# Side-chain swaps in an antibody Fv modelled against Acel_0486

The binder, an antibody Fv, covers a surface of the UPF0235 protein Acel_0486 from Acidothermus cellulolyticus that spans several strands, their adjoining loops and the side of a helix. Every structure and outcome described here is computed, and none rests on a binding measurement.

Target sequence: MRLVIHVRPGSSRATVGGSHNGALIVAVREPAEHGRATDAALAAVAQAFGVPKSQVRLVSGATSRRKIIDVIDGDPVRLAELLAR

Starting design: VH: EVQLQESGPSLVKPSQTLSLTCSVTGDDDDDDFWSWIRKFPGNKLEYMGYIESDGKTYYHPSLKSRISITRDTSKNQHYLQLSSVTTEDTATYYCANNVLDYWGEGTLVTVSA VL: DIVLTQSPATLSVTPGDSVSLSCRASQSIEAELHWYQQKSHESPRLLIKYAKVRESGIPSRFSGSGSGTDFTLSINSVETEDFGMYFCQQNKKEPYTFGGGTKLEIK

Structure prediction before any mutation:
Amino acid sequence: MRLVIHVRPGSSRATVGGSHNGALIVAVREPAEHGRATDAALAAVAQAFGVPKSQVRLVSGATSRRKIIDVIDGDPVRLAELLAR
Amino acid sequence: EVQLQESGPSLVKPSQTLSLTCSVTGDDDDDDFWSWIRKFPGNKLEYMGYIESDGKTYYHPSLKSRISITRDTSKNQHYLQLSSVTTEDTATYYCANNVLDYWGEGTLVTVSA
Amino acid sequence: DIVLTQSPATLSVTPGDSVSLSCRASQSIEAELHWYQQKSHESPRLLIKYAKVRESGIPSRFSGSGSGTDFTLSINSVETEDFGMYFCQQNKKEPYTFGGGTKLEIK
């Protein structure tokens, strides 16, 4: 399942939920340095969808807060729930 | 809320370059990916391409030799250029975000001598 | 390229009828099929994303089903505001493609 996320690095707590211009908001505590925020965001998405981290892959946007990712075996109903938060 | 508005000439001559501007309002964030789509007479839709926040582009293979999508972050604008147009490029042109849930109003461009 | 074939091309109905619109993909796109409505002189409007997830603000009379290659948009009790064009769209693989559309018109 391919989707767009909006990453918020350096947040006070890690959360997955809500939307910004159609993208799923992914807040992480890690800073936007050396791919740390990106790695944390992929892990947080995996946890939110209940899939292994290896099934969440970056497709594009490595240097951007807005990223296209693939959640292998991701549930679209779960995505809708997360977007609505 | 994001709003998009296309602008540019409504009439272009064959062999010229079609140039359109998309103006984005209500978006405080320059990180979005922006898309161009066109609708031909007869209701056929074609996804033309997108531009990422860092300026990387994707173009439909059939347009790759003629299309350029660019952006000016300081103006909250992105641009479509399509070179060497023919009457077959007559269409309504839309800009949209990458997930295609926010669309501009569209602008009809006619290619005619 | 992934070809999306929509049928029928035109569907003539009376308000209050229930209808189903078909979209068939030339190869599996899993659930990555999205439905749009476009009325005359308007921009496309997203109705259903990921085959079955209704977009916020879309009436519950619209529903989507299917996965793989065969997808259906259903409209229970068509209202006069529902007449127009309906397109399916896939973003599983570039180039992203649209179906040829189904025109829903008053009988």

Numbering is sequential along each chain. Binder residues are marked heavy or light, and unmarked residues belong to the target.

At the start, the heavy chain meets V4, H6 and I68 on the strands, H20 and N21, and the stretch from T63 to R66. The light chain covers M1, R2 and the helix bearing P76, L79 and A80. Each variant is compared with the working design, the best so far, which is initially the starting design.

## Heavy V99H + light A31T

Predicted affinity decreases with heavy V99H + light A31T. Beforehand, heavy V99 in CDR-H3 rests against V4, and light A31 grazes P76. The variant yields no reliable pose, so its contacts cannot be read. A larger, polar histidine may fit poorly beside V4, but the threonine could also be responsible.

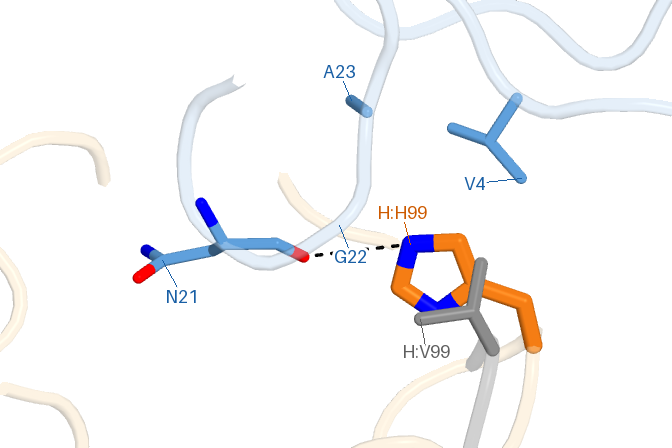
Heavy V99H near V4, N21, G22 and A23, with the old side chain in gray, the new one in orange and target residues in blue. Here and below, any dashes link polar atoms that lie close in one sampled model; the description keeps to bonds found in a majority of the models.

## Heavy D32E + light K52L

Heavy D32E + light K52L increases predicted affinity. In CDR-H1, the longer glutamate keeps the salt bridge to R66. In CDR-L2, a lysine that only brushes V77 becomes a leucine lying against P76, plausibly a better match for this nonpolar patch. Heavy D31 gains contact with S64, while light E94 loses its salt bridge to R2. Both swaps enter the working design.

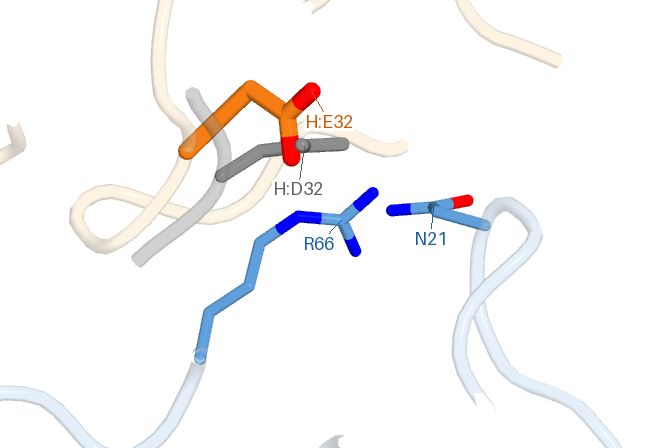
Heavy D32E with N21 and R66 of the target.

## Heavy D31N + heavy Y102I

With heavy D31N + heavy Y102I, predicted affinity decreases sharply. Heavy D31 touches S64 and hydrogen-bonds to the R65 backbone; asparagine stays by S64, bonding to it through the backbone, but loses the R65 bond. Isoleucine gives up the tyrosine's contact with N21. Removing a negative charge beside an arginine-rich loop may be costly, though the two swaps are not separated.

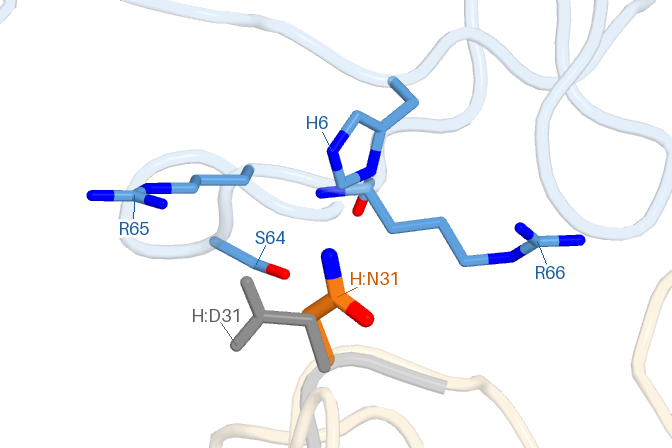
Heavy D31N with H6, S64, R65 and R66 of the target.

## Heavy D31S + heavy N98A

A large decrease in predicted affinity follows heavy D31S + heavy N98A. The pose shifts, and the serine forms hydrogen bonds with S60 and the R66 backbone in place of the aspartate's contacts with S64 and R65. Heavy position 98 is marginal both before and after. Heavy E32 loses its packing against R66, heavy Y102 leaves N21, and light E32 loses its bond to R2. This second loss of heavy D31 suggests that the aspartate helps anchor the loop.

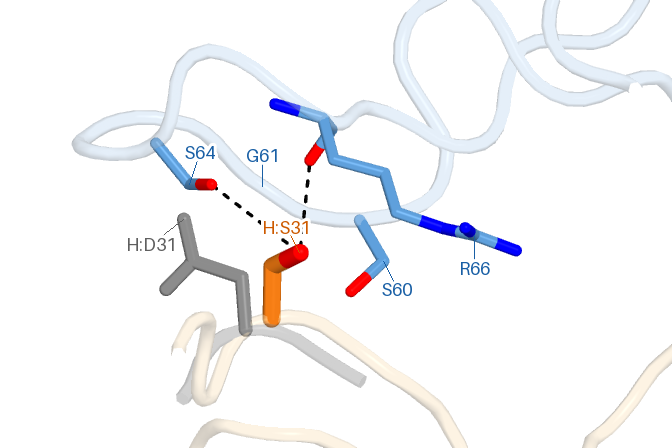
Heavy D31S with S60, G61, S64 and R66, the old binder laid onto the new pose.

## Light E32N + light V53I

Light E32N + light V53I produces a large increase in predicted affinity. Asparagine keeps the contacts with M1 and R2, including the bond to the R2 backbone, without a charge that lay near D70 in the starting design. Isoleucine extends the valine's contact with A80 to L79. Light K92 gains a backbone hydrogen bond with R2 and heavy D31 reaches R66, while light Y50 loses its bond to the R2 backbone.

Fuller helix packing and reduced repulsion may both contribute, although light E30 now approaches D70. The working design takes both swaps.

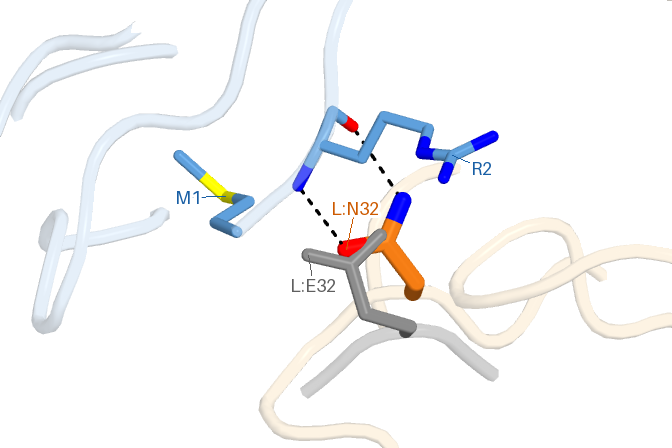
Light E32N with M1 and R2 of the target.

## Light L52R + light Y96F

For light L52R + light Y96F, predicted affinity decreases. Arginine contacts V77 instead of P76, returning a charge to the nonpolar patch. In CDR-L3, phenylalanine lacks the hydroxyl needed for the tyrosine's hydrogen bond to R2 and only skims that residue. Heavy D31 also slips off R66. Either swap could explain the decrease.

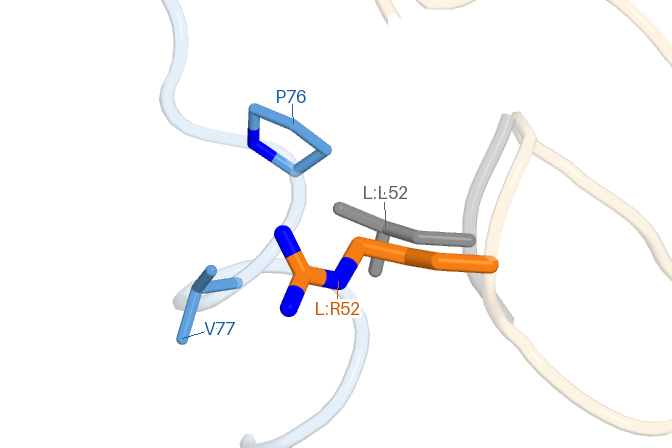
Light L52R with P76 and V77 of the target.

## Heavy D28S + heavy E32D

Heavy D28S + heavy E32D leaves predicted affinity about the same, and neither swap is kept. Heavy position 28 goes from no stable contact to a faint one with N21, and heavy D27 gains a backbone hydrogen bond there. The shorter acid at heavy 32 loses packing against R66 but retains the salt bridge, suggesting that charge matters more than length.

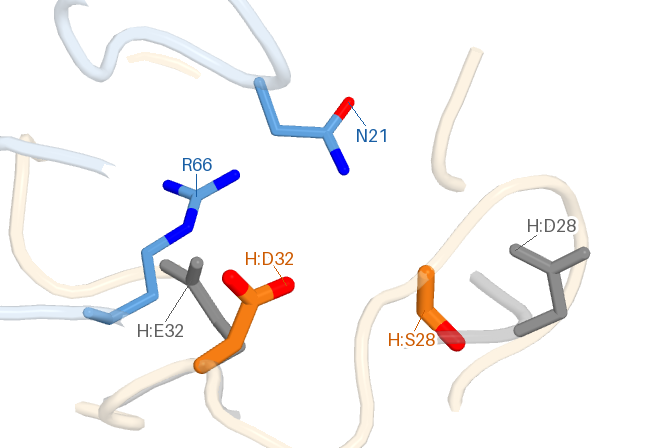
Heavy E32D and heavy D28S with N21 and R66 of the target.

## Heavy D101F + light Y50I

Predicted affinity decreases when heavy D101F + light Y50I is introduced. Heavy position 101 remains at the fringe of N21 and G22. Light Y50 lies across M1, L3 and L79, whereas isoleucine meets M1 and P76. The ring probably spans the gap between strand and helix better. New contacts from heavy E52 to S60 and light I53 to L83 do not make up the difference.

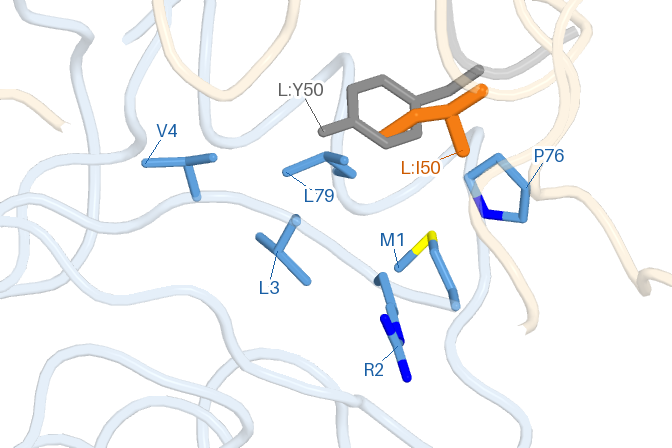
Light Y50I with M1, R2, L3, V4, P76 and L79 of the target.

## Heavy D101S + light Y50I

Heavy D101S + light Y50I also decreases predicted affinity. The serine only grazes N21. Isoleucine reaches M1, P76 and L79 but again misses L3. Nearby, light A31 leaves P76, light N32 no longer lies against R2, and light K92 loses its bond to R2. The repeated decrease with different partners at heavy 101 points toward the missing tyrosine.

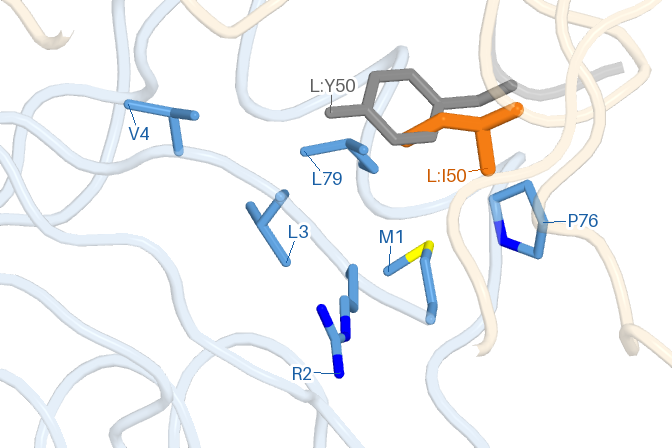
Light Y50I among target residues M1, R2, L3, V4, P76 and L79.

## Heavy Y102F + light I53L

The pair heavy Y102F + light I53L brings a decrease in predicted affinity. Phenylalanine preserves the contact with N21, while leucine keeps A80 but loses L79. Since leucine and isoleucine are equal in size, the position of the branch may determine the fit against the helix, although a cost from the lost hydroxyl is not excluded.

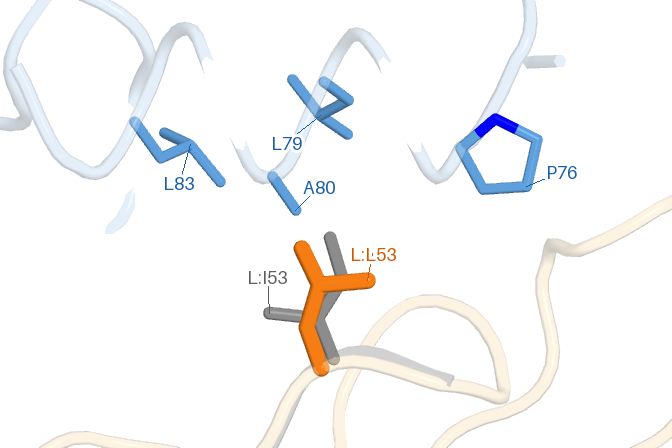
Light I53L with P76, L79, A80 and L83 of the target.

## Heavy Y102S + light L52M

Predicted affinity is essentially unchanged by heavy Y102S + light L52M, so the working design stands. Methionine covers P76 as leucine does. Serine loses the N21 contact, and heavy D31 loses its contact with R66. The ring at heavy 102 thus appears dispensable, which makes heavy D31N and light I53L the likelier causes of the earlier decreases.

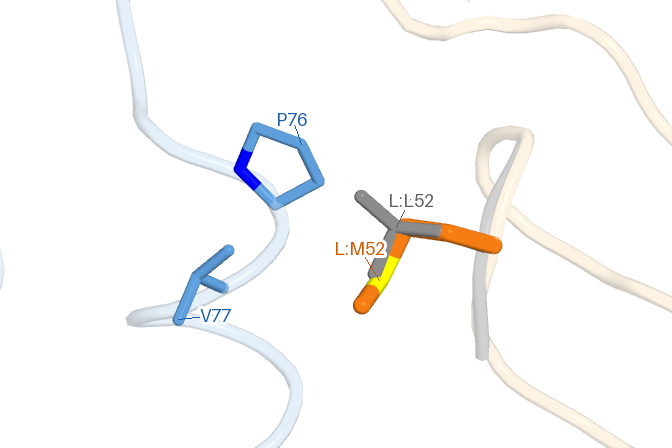
Light L52M with P76 and V77 of the target.

## Heavy F33A + light Y96F

With heavy F33A + light Y96F, predicted affinity decreases steeply. Alanine cannot replace the ring against I68 and makes only a glancing contact with R66. Light F96 lies against R2 without the hydrogen bond. Contacts from heavy D31 to R66 and light K92 to R2 also disappear. The decrease exceeds that of the other light Y96F variant, suggesting that uncovering I68 is costly.

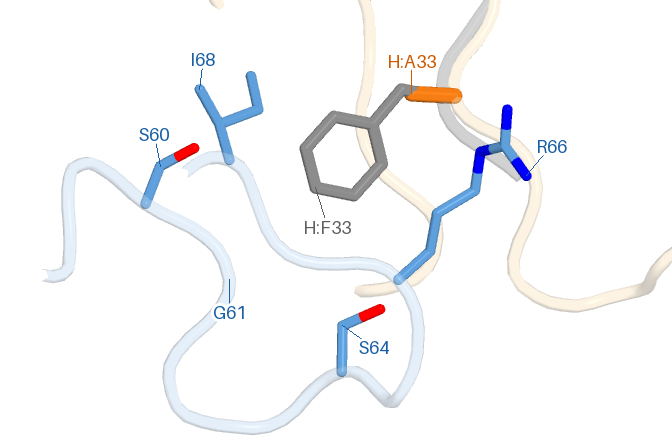
Heavy F33A with S60, G61, S64, R66 and I68 of the target.

## Heavy N98D + heavy D101S

Heavy N98D + heavy D101S increases predicted affinity. In CDR-H3, an asparagine that merely brushes V4 and I68 becomes an aspartate that sits against R66 and forms a salt bridge. Heavy position 101 stays peripheral to N21 and G22. Heavy E32 gains a hydrogen bond to N21 and heavy D29 settles against H6, while heavy D31 leaves R66. The new salt bridge is the most evident explanation, though its effect is not isolated. Both swaps are carried forward.

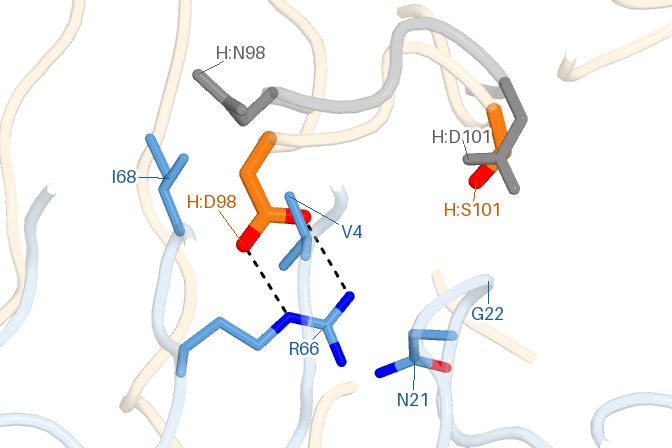
Heavy N98D and heavy D101S with V4, N21, G22, R66 and I68 of the target.

## Heavy D98P + heavy S101D

Predicted affinity decreases for heavy D98P + heavy S101D. Neither new residue holds a target contact, so the CDR-H3 salt bridge to R66 is gone, along with the contacts of heavy E32 with N21. Heavy D31, heavy E52 and heavy L100 gain packing against R66, S60 and V4, respectively. An acid at heavy 101 apparently cannot stand in for one at heavy 98, and proline may also constrain the loop.

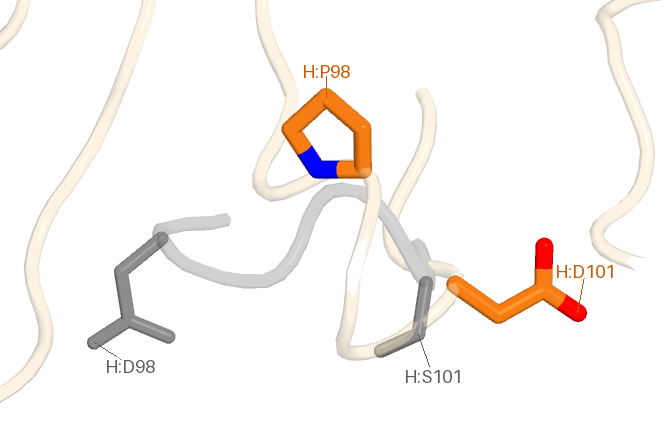
Heavy D98P and heavy S101D, the old binder laid onto the new pose, with no target residue close enough to be drawn.

## Heavy Y50F + light Y50P

Heavy Y50F + light Y50P leads to a large decrease in predicted affinity. In CDR-H2, phenylalanine turns a faint contact with I68 into a firmer one. Light P50, however, loses M1, L3 and L79 altogether, although light A51 now meets P76. Hydrogen bonds from heavy E52 to S60 and heavy N97 to the N21 backbone also go. As with light Y50I, removing the light-chain ring is the probable cause.

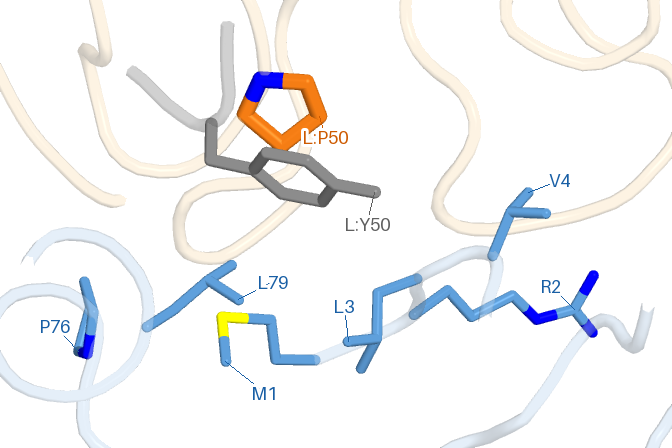
Light Y50P with M1, R2, L3, V4, P76 and L79 of the target.

## Heavy Y50H + heavy K56T

Little change in predicted affinity accompanies heavy Y50H + heavy K56T, and the pair is not adopted. Histidine loses the tyrosine's faint contacts with S60 and I68, and neither residue at heavy 56 engages the target. Heavy F33 comes away from S60. These CDR-H2 positions seem to contribute little.

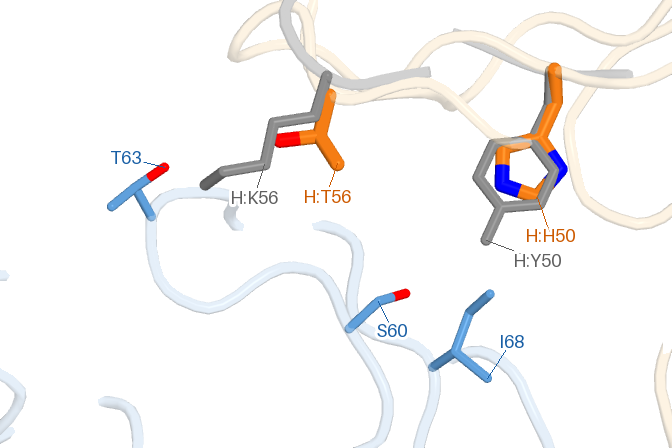
Heavy Y50H and heavy K56T with S60, T63 and I68 of the target.

## Heavy F33Y + heavy E52S

Heavy F33Y + heavy E52S holds predicted affinity roughly level, leaving the working design as it is. Tyrosine keeps the ring contacts with S60, R66 and I68 and adds hydrogen bonds to S60 and the G61 backbone. Serine gives up the glutamate's bond to S60, heavy D29 loses packing against H6, and light E30 nears the like-charged D73. Gains and losses may cancel.

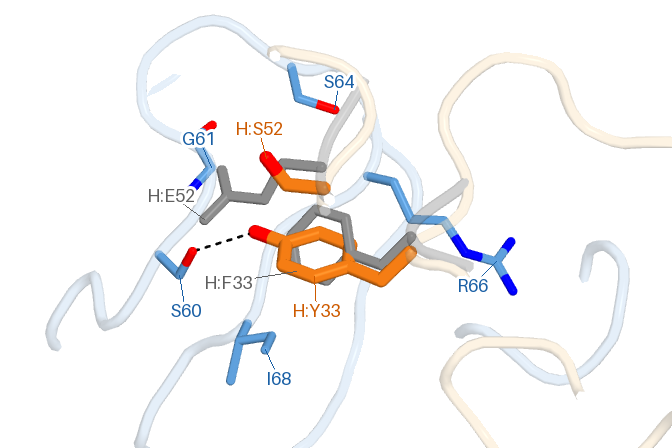
Heavy F33Y and heavy E52S with S60, G61, S64, R66 and I68 of the target.

## The final design and what the target favors

The best design carries heavy D32E + N98D + D101S and light E32N + K52L + V53I. Its predicted affinity is far higher than that of the starting design, and its interface is modelled with confidence.

Final design: VH: EVQLQESGPSLVKPSQTLSLTCSVTGDDDDDEFWSWIRKFPGNKLEYMGYIESDGKTYYHPSLKSRISITRDTSKNQHYLQLSSVTTEDTATYYCANDVLSYWGEGTLVTVSA VL: DIVLTQSPATLSVTPGDSVSLSCRASQSIEANLHWYQQKSHESPRLLIKYALIRESGIPSRFSGSGSGTDFTLSINSVETEDFGMYFCQQNKKEPYTFGGGTKLEIK

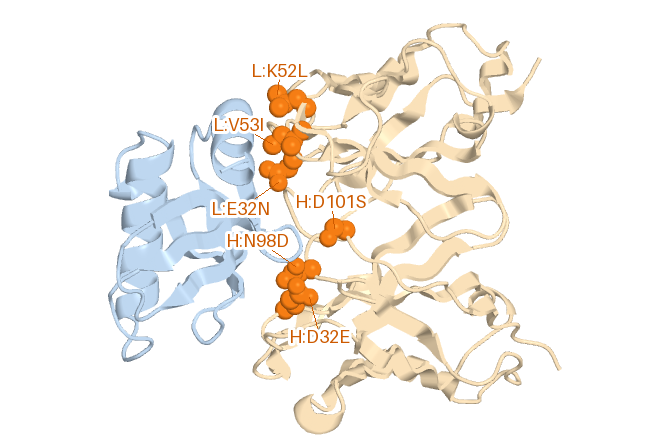
The final complex, with the target in pale blue, the binder in pale orange and the side chains that differ from the start as orange spheres.

Because swaps come in pairs, preferences at single positions remain inferences. On the heavy chain, the predictions favor acids facing the target's arginines: heavy D31 at R65, and heavy D98 with either acid at heavy 32 at R66. They also favor a phenylalanine or tyrosine at heavy 33 over I68 and, more tentatively, a small nonpolar residue at heavy 99 against V4.

On the light chain, they favor tyrosine at 50 across M1, L3 and L79, leucine or methionine at 52 against P76, and isoleucine at 53 against L79 and A80. R2 is best served by hydrogen bonds from neutral light N32 and light Y96, alongside the salt bridge from light E94 that is present in the final model.

The changes to avoid, by these predictions, are neutralizing heavy D31, removing the ring at heavy 33 or light 50, placing a positive charge at light 52, dropping the hydroxyl of light Y96, and putting proline at heavy 98. Heavy positions 28, 50, 56 and 102 appear more tolerant.